# Mutating an antibody Fv against a stress-response A/B barrel protein

## The starting design

The starting design was an antibody Fv, a pair of VH and VL domains, placed against a stress-response A/B barrel domain-containing protein from Alphaproteobacteria. All structures and outcomes here were computed, with each mutation judged by comparing predicted interfaces and nothing measured.

Target sequence: MPQKIKHCVYMQFKPQYSAAERHAILQQLADLKPIMTGFLSIEFGENLDCENKSDCNAGFVIDFASEADLQNYANHPEHQKIGSQLVEMSVGGADGIMVFDLAIE

Starting design: VH: EVQLVESGGGLVQPGGSLRLSCAASEFTISSYSMSWVRQAPGKGLEWVSVIFATGLIDYADSVKGRFTISRDNSKNTLYLQMNSLRAEDTGVYYCARSNRGYFLYWGQGTLVTVSS VL: DIQMTQSPSSLSASVGDRVTITCQASQDIYESLNWYQQKPGKAPKLLIFDADKLYTGVPSRFSASGSGTDFTFTISSLQPEDIATYYCHQDLDLPFTFGQGTRLEIK

Predicted starting complex, target first:
Amino acid sequence: MPQKIKHCVYMQFKPQYSAAERHAILQQLADLKPIMTGFLSIEFGENLDCENKSDCNAGFVIDFASEADLQNYANHPEHQKIGSQLVEMSVGGADGIMVFDLAIE
Amino acid sequence: EVQLVESGGGLVQPGGSLRLSCAASEFTISSYSMSWVRQAPGKGLEWVSVIFATGLIDYADSVKGRFTISRDNSKNTLYLQMNSLRAEDTGVYYCARSNRGYFLYWGQGTLVTVSS
Amino acid sequence: DIQMTQSPSSLSASVGDRVTITCQASQDIYESLNWYQQKPGKAPKLLIFDADKLYTGVPSRFSASGSGTDFTFTISSLQPEDIATYYCHQDLDLPFTFGQGTRLEIK
């Protein structure tokens, strides 16, 4: 059985982007589910940062059926368009976005 | 409250055309995935078409090439242009807004009857 | 395309009965399965999403379980207002597909 992956992505949205604009870009990622094989689910939201430990103010988690499915998503042109917008909207650009790919049993 | 109101259904002959509208309120239509779902009399639900927030579009094979989904963001309205209509297209047509895949909000439906 | 098969096609039960409806997918859809209620002359209404999550405001007598290909929807104690047709729906892949429906009637 291929190993499921949690693709965890956290960012600090720049202050000029409203809650509505932040939601809209994350919703565009959610729309990729039915067009990408192995994209099983997405959850997203604001970072409450209850312990004051992070500069990231938002994030999302996507469940993939396998590492190969994650790689196909990462290379997909529709994801790359959305990713470019996320990079522009994030403090530190690509270097400011934290990514964790957790191999789940 | 979020509302979806379909209009434009009616009686039409085979080979004819019809344009359905779905007026949305309390949300911006271009920020969500929007679908048309139909139901023939006494039958089950059949997904027809989607337009994603990104503008990507897809269709069920049974309508591909004959139906065109679109939206007018200035009017906050979804459309379904139906051409080359067939008897099997008869049914109630619902517009629905997707929330992460599932159809959370539905309109009341508009009846399309394709008959000689 | 992913085919969804519901059982039974129709069912008659008494108020207070436990009602069970099943849905089978033609391939693994993980937890990407939703349940809708449709009353005569009305639009469908979401009850359960992601296989087992009850939507806000839906009575607790409704529940569901399953993953993969086999899914179950349960009404723990049937009420008169539960007369409807129930549909499962997969949202993993396009085209989105529904089961054929289960018509539930009161004896």

Residues are numbered sequentially along each chain, not by an antibody numbering scheme.

The Fv sat over a helical stretch of the target. In CDR-H2, VH Phe52 lay against target Asp31, Pro34 and Ile35, and the backbone of VH Ala53 hydrogen-bonded to Asp31. VH Thr54 and Leu56 met target Gln28 and Glu78, respectively, while VH Arg100 in CDR-H3 reached Phe44 on a target strand.

VL Asp91 formed a salt bridge with target Lys33, which also hydrogen-bonded to VL Ser32. VL Leu94 and Phe96 rested on target Pro34, with Leu94 adding a hydrogen bond between the backbones. VL Leu92 lay against target Leu40, and VL Tyr30 touched target Lys4, Leu40 and Ala65.

## Round 1: VL L92A

Shortening VL Leu92 in CDR-L3 to alanine is expected to reduce affinity sharply. The leucine had rested on target Leu40, whereas the alanine variant could not be placed on the target with confidence. A methyl group was probably too short to fill the space, although the uncertain structure could not confirm this. The starting design remained the running best.

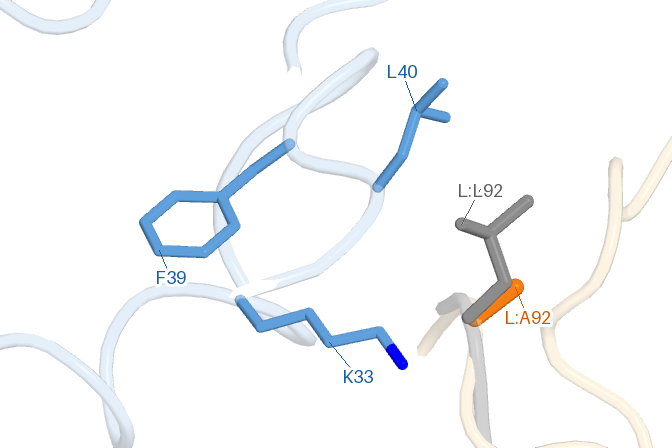
VL L92A is shown with the old side chain in gray, the new one in orange, and target Lys33, Phe39 and Leu40 in blue. The close-ups each come from a single predicted structure, whose polar contacts are dashed; only those that persist from model to model count as bonds in the text.

## Round 2: VL E31Q

The CDR-L1 mutation VL E31Q is expected to leave affinity about the same. The glutamate had only grazed target Lys4, and the glutamine made no consistent contact. Opposite charges can attract, but this loose pairing apparently contributed little. Glutamate was retained.

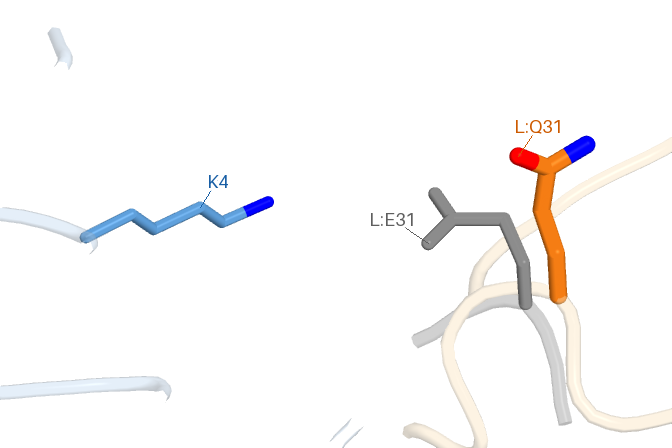
VL E31Q is shown with target Lys4.

## Round 3: VH L104E

Replacing VH Leu104 in CDR-H3 with glutamate is expected to enhance affinity. Neither residue made a consistent contact with the target, so the contacts did not explain the gain. An indirect effect on loop shape or overall charge was possible. The mutation was carried forward in the new running best.

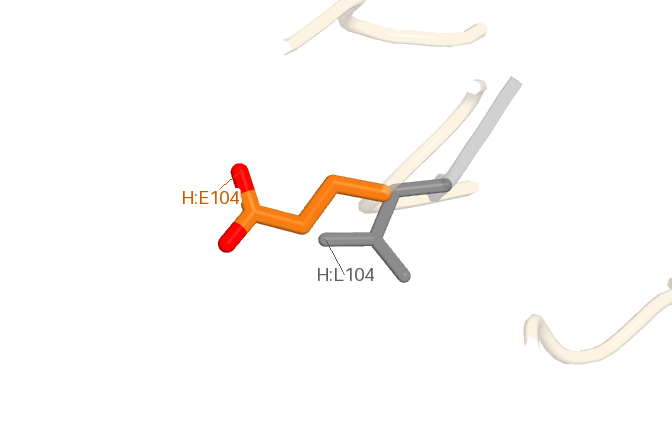
VH L104E is shown with no target residue near enough to be drawn.

## Round 4: VH S31N

No real change in affinity is expected from VH S31N in CDR-H1. The serine had brushed target Ala24 and Gln27, and the larger asparagine settled against Ala24. Closer contact with this small helical residue brought no evident benefit, and the running best kept its serine.

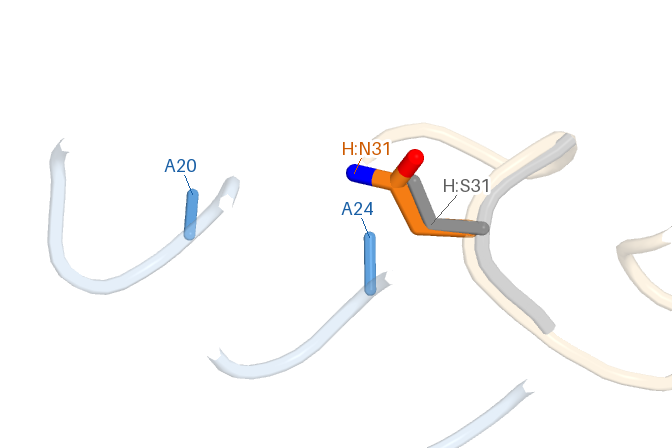
VH S31N is shown with target Ala20 and Ala24.

## Round 5: VL D91N

Exchanging VL Asp91 in CDR-L3 for asparagine is expected to hurt badly. The aspartate had formed the salt bridge with target Lys33, and the variant had no reliably predicted binding position. Asparagine has nearly the same shape as aspartate but is neutral, which pointed to the lost charge as the likely cause. The mutation was discarded.

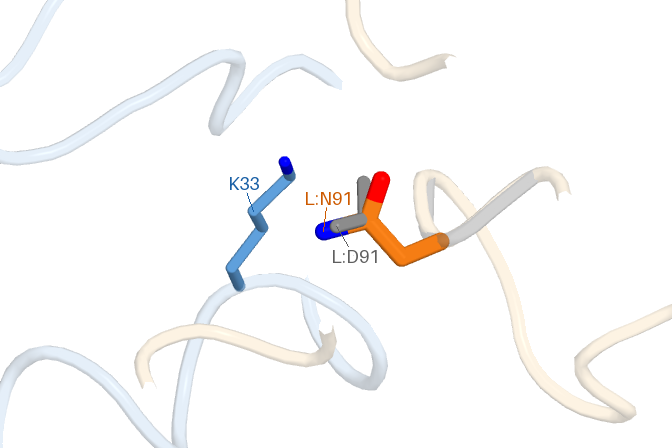
VL D91N is shown with target Lys33, the variant laid onto the earlier design's pose.

## Round 6: VL L92K

A lysine in place of VL Leu92 is expected to help. Where the leucine had leaned on target Leu40, the lysine hydrogen-bonded to the backbone of target Lys33 and Phe39. Elsewhere, VH Ser33 gained hydrogen bonds to target Gln27 and Asp31, and VH Ser31 came against target Ala24, while VH Phe52 lost contact with target Ile35.

Lysine carries an amino group on a long, flexible chain, well suited to reaching backbone carbonyls. Together with the alanine result, this suggested that the position needed reach and could profit from a hydrogen-bond donor at the tip. VL L92K joined VH L104E in the running best.

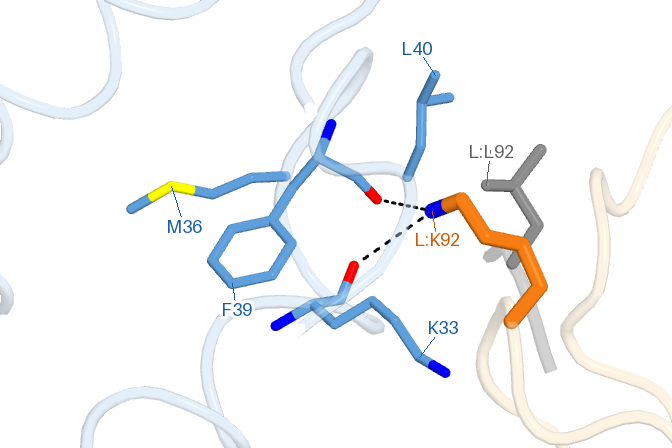
VL L92K is shown with target Lys33, Met36, Phe39 and Leu40.

## Round 7: VH A53P

In CDR-H2, VH A53P is expected to reduce affinity greatly. The alanine had touched target Gln27 and hydrogen-bonded through its backbone to target Asp31, whereas the proline lay against target Gln28. Proline has no backbone NH to donate, which probably explained the missing bond.

The bonds from VH Ser33 to target Gln27 and from the VH Thr54 backbone to target Asp31 also disappeared. A backbone bond gained between VL Leu94 and target Pro34 did not compensate, and alanine stayed.

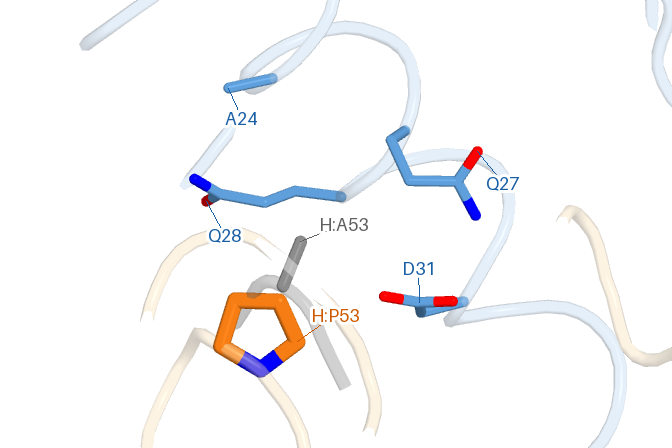
VH A53P is shown with target Ala24, Gln27, Gln28 and Asp31.

## Round 8: VH R100Y

Tyrosine in place of VH Arg100 is expected to hurt severely. The arginine had stretched along target strand residues Ile42, Glu43 and Phe44, hydrogen-bonding to the Ile42 backbone while its own backbone bonded to target Gln27. Tyrosine covered the same strand residues but exchanged those bonds for one to the Phe44 backbone.

VH Ser33 and Thr54 also lost their respective bonds to target Gln27 and Asp31. Covering the strand was apparently insufficient without arginine's flexibility, charge or bonding geometry. The running best was unchanged.

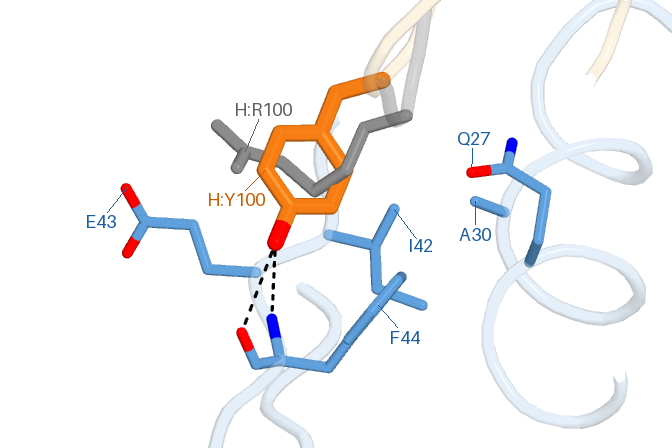
VH R100Y is shown with target Gln27, Ala30, Ile42, Glu43 and Phe44.

## Round 9: VL D93H

The CDR-L3 mutation VL D93H is expected neither to help nor to hurt. Both residues only skimmed target Pro34. Neighboring VL Lys92 gained contacts, including hydrogen bonds to the backbone of target Met36 and Thr37, while VL Tyr30 lost its contacts with target Ser41 and Asp63. These changes may have offset each other, and the mutation was not kept.

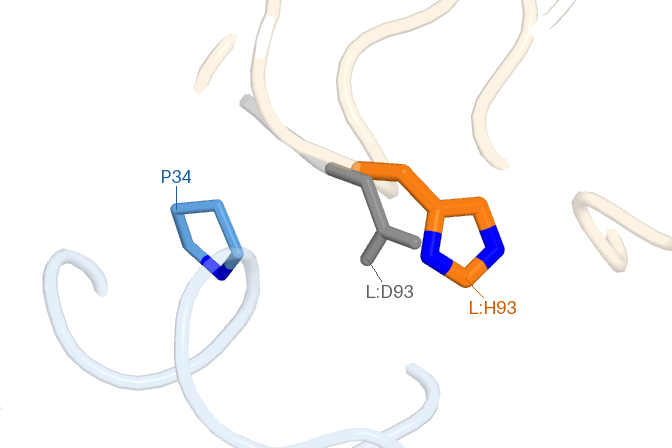
VL D93H is shown with target Pro34.

## Round 10: VH S33K

Changing VH Ser33 in CDR-H1 to lysine is expected to reduce affinity steeply. The serine had hydrogen-bonded to target Gln27 and Asp31, but the lysine made only glancing contact with them, and the VH Thr54 backbone lost its bond to Asp31. No salt bridge appeared despite the nearby acid, perhaps because lysine was too long for a site so close to the helix. Serine was retained.

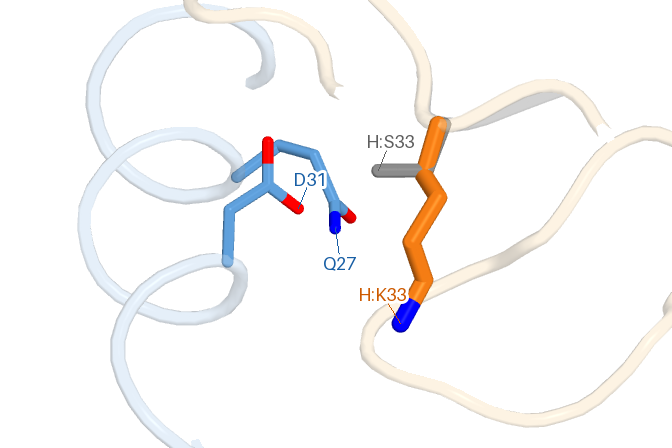
VH S33K is shown with target Gln27 and Asp31.

## Round 11: VH Y32H

Histidine in place of VH Tyr32 in CDR-H1 is expected to hurt. Either ring lay against target His23, so the differences arose nearby. Target Gln27 lost its hydrogen bond with VH Ser33 and its contact with VH Ala53, and target Asp31 lost its bond with the VH Thr54 backbone. The smaller, more polar ring may have supported these loops less well. The mutation was dropped.

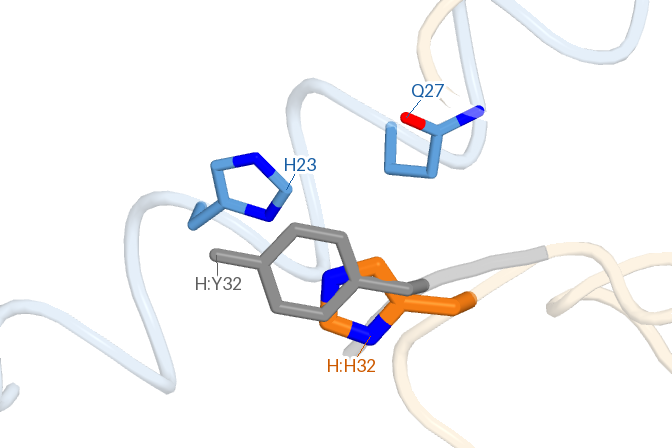
VH Y32H is shown with target His23 and Gln27.

## Round 12: VL L94P

A large reduction in affinity is expected from VL L94P in CDR-L3. The leucine had sat against target Pro34, which the new proline scarcely reached. VL Lys92 lost its bond to the target Phe39 backbone, as did VH Ser33 its bond to target Gln27. Proline probably removed useful nonpolar contact and constrained the loop, and the running best kept leucine.

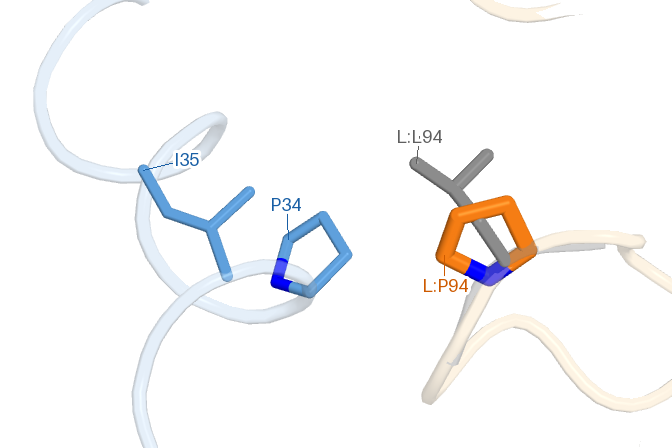
VL L94P is shown with target Pro34 and Ile35.

## Round 13: VL D91Q

Substituting glutamine for VL Asp91 is expected to hurt greatly. The salt bridge with target Lys33 became a hydrogen bond from a neutral side chain. In VH, Arg100 moved its bond from the backbone of target Ile42 to that of Phe44, and Ser33 and Thr54 lost bonds to the target helix.

With both amides faring poorly at this position, the likeliest reading was that target Lys33 needed a negatively charged partner. Aspartate stayed.

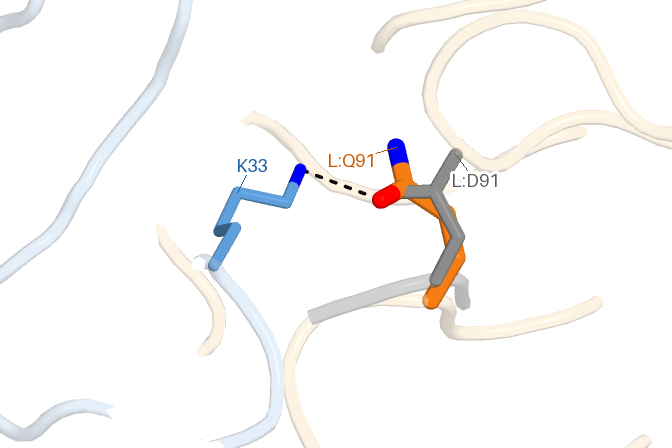
VL D91Q is shown with target Lys33.

## Round 14: VH D58L

The CDR-H2 mutation VH D58L is expected to enhance affinity. The aspartate had made no consistent target contact, and the leucine only brushed target Ile35, but the Fv shifted on the target. VH Tyr32 moved from target His23 to Gln27. VH Ser33 gave up its bond to Gln27 and settled against target Asp31, bonding to it through its own backbone, while VH Ser31 left target Ala24.

Replacing a charge with a nonpolar group near Ile35 may have favored this new seating, since the leucine's light contact alone seemed too little to explain the gain. The mutation entered the running best.

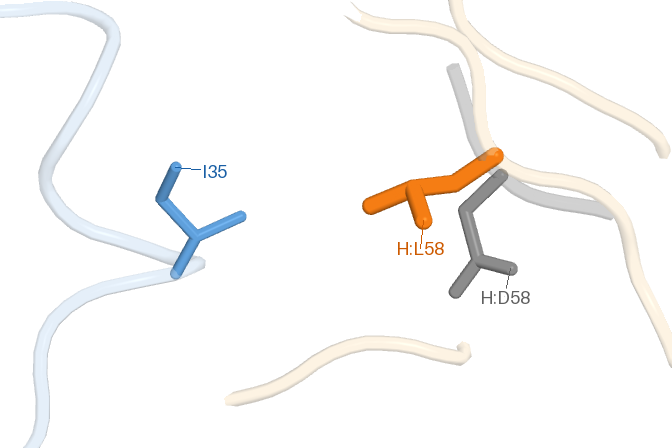
VH D58L is shown with target Ile35, the old binder laid onto the new pose.

## Round 15: VH Y32F

Removing the hydroxyl of VH Tyr32 through Y32F is expected to leave affinity essentially unchanged. Phenylalanine rested on target Gln27 as tyrosine had, although VH Phe52 lost contact with target Leu32. The six-membered ring seemed to matter more than its hydroxyl, with the caution that histidine had been tried before the Fv shifted. Tyrosine was retained.

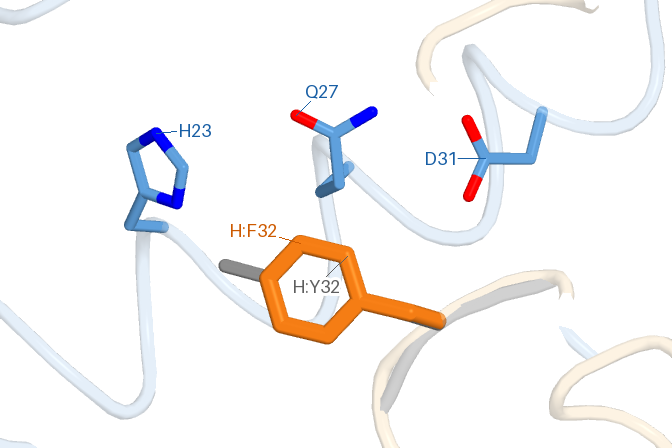
VH Y32F is shown with target His23, Gln27 and Asp31.

## Round 16: VH R100T

Threonine in place of VH Arg100 is expected to reduce affinity sharply. The arginine had touched target Ala30 and Ile42, bonded to the Ile42 backbone, and bonded through its own backbone to target Asp31. Threonine kept only the packing against Ile42.

VH Tyr32 slipped back from target Gln27 to His23, and VH Ser33 lost its packing and backbone bond with Asp31. Like tyrosine, threonine apparently could not tie the helix and strand together as arginine did. The mutation was discarded.

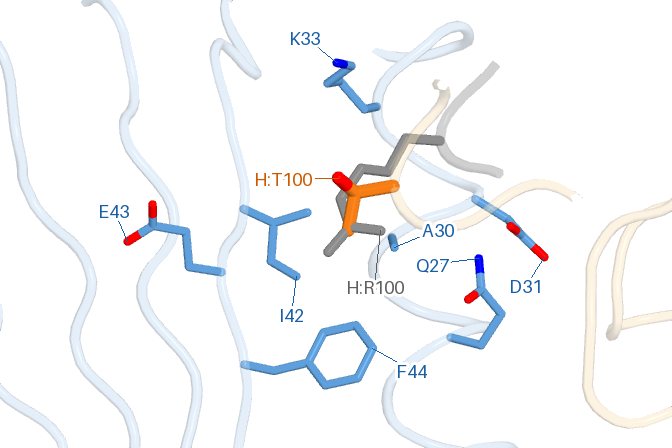
VH R100T is shown with target residues including Ala30, Asp31, Ile42 and Phe44.

## The final design

The best design overall carried VH L104E, VL L92K and VH D58L. Together, these mutations are expected to enhance affinity greatly over the start, and the interface was predicted with confidence.

Final design: VH: EVQLVESGGGLVQPGGSLRLSCAASEFTISSYSMSWVRQAPGKGLEWVSVIFATGLILYADSVKGRFTISRDNSKNTLYLQMNSLRAEDTGVYYCARSNRGYFEYWGQGTLVTVSS VL: DIQMTQSPSSLSASVGDRVTITCQASQDIYESLNWYQQKPGKAPKLLIFDADKLYTGVPSRFSASGSGTDFTFTISSLQPEDIATYYCHQDKDLPFTFGQGTRLEIK

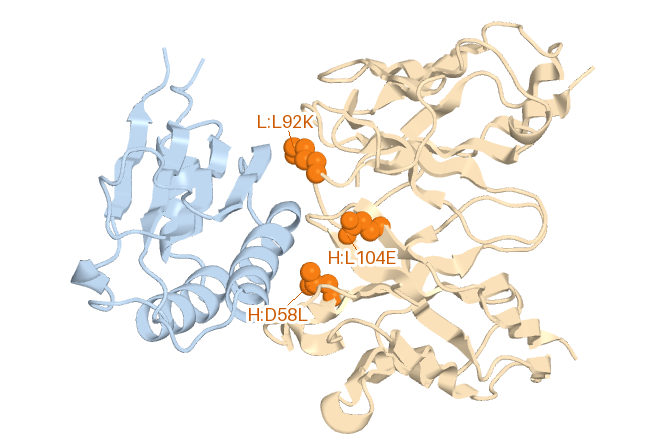
The whole final complex is shown with the target in pale blue, the binder in pale orange, and side chains that differ from the start as orange spheres.

## What this target wants from a binder

The predictions favored a binder centered on the target helical stretch from Gln27 to Ile35. Target Lys33 was best served by the negative charge of VL Asp91, alongside a hydrogen bond from VL Ser32. The aromatic rings of VH Phe52 and VL Phe96 covered the nonpolar patch of target Leu32, Pro34 and Ile35, although neither ring was varied.

Around target Gln27 and Asp31, the predictions favored small residues at VH positions 33 and 53, and tyrosine or phenylalanine at VH position 32. Arginine at VH position 100 linked this helix to the strand at target Ile42.

Lysine was preferred at VL position 92 and leucine at VL position 94, though neither was among the main contacts of the final complex. VH Leu58 and Glu104 were also favored despite little or no direct contact.

The changes to avoid, according to the predictions, were neutralizing VL Asp91, trimming VL position 92 to alanine, placing lysine at VH position 33 or histidine at VH position 32, exchanging VH Arg100 for tyrosine or threonine, and introducing proline at VH position 53 or VL position 94.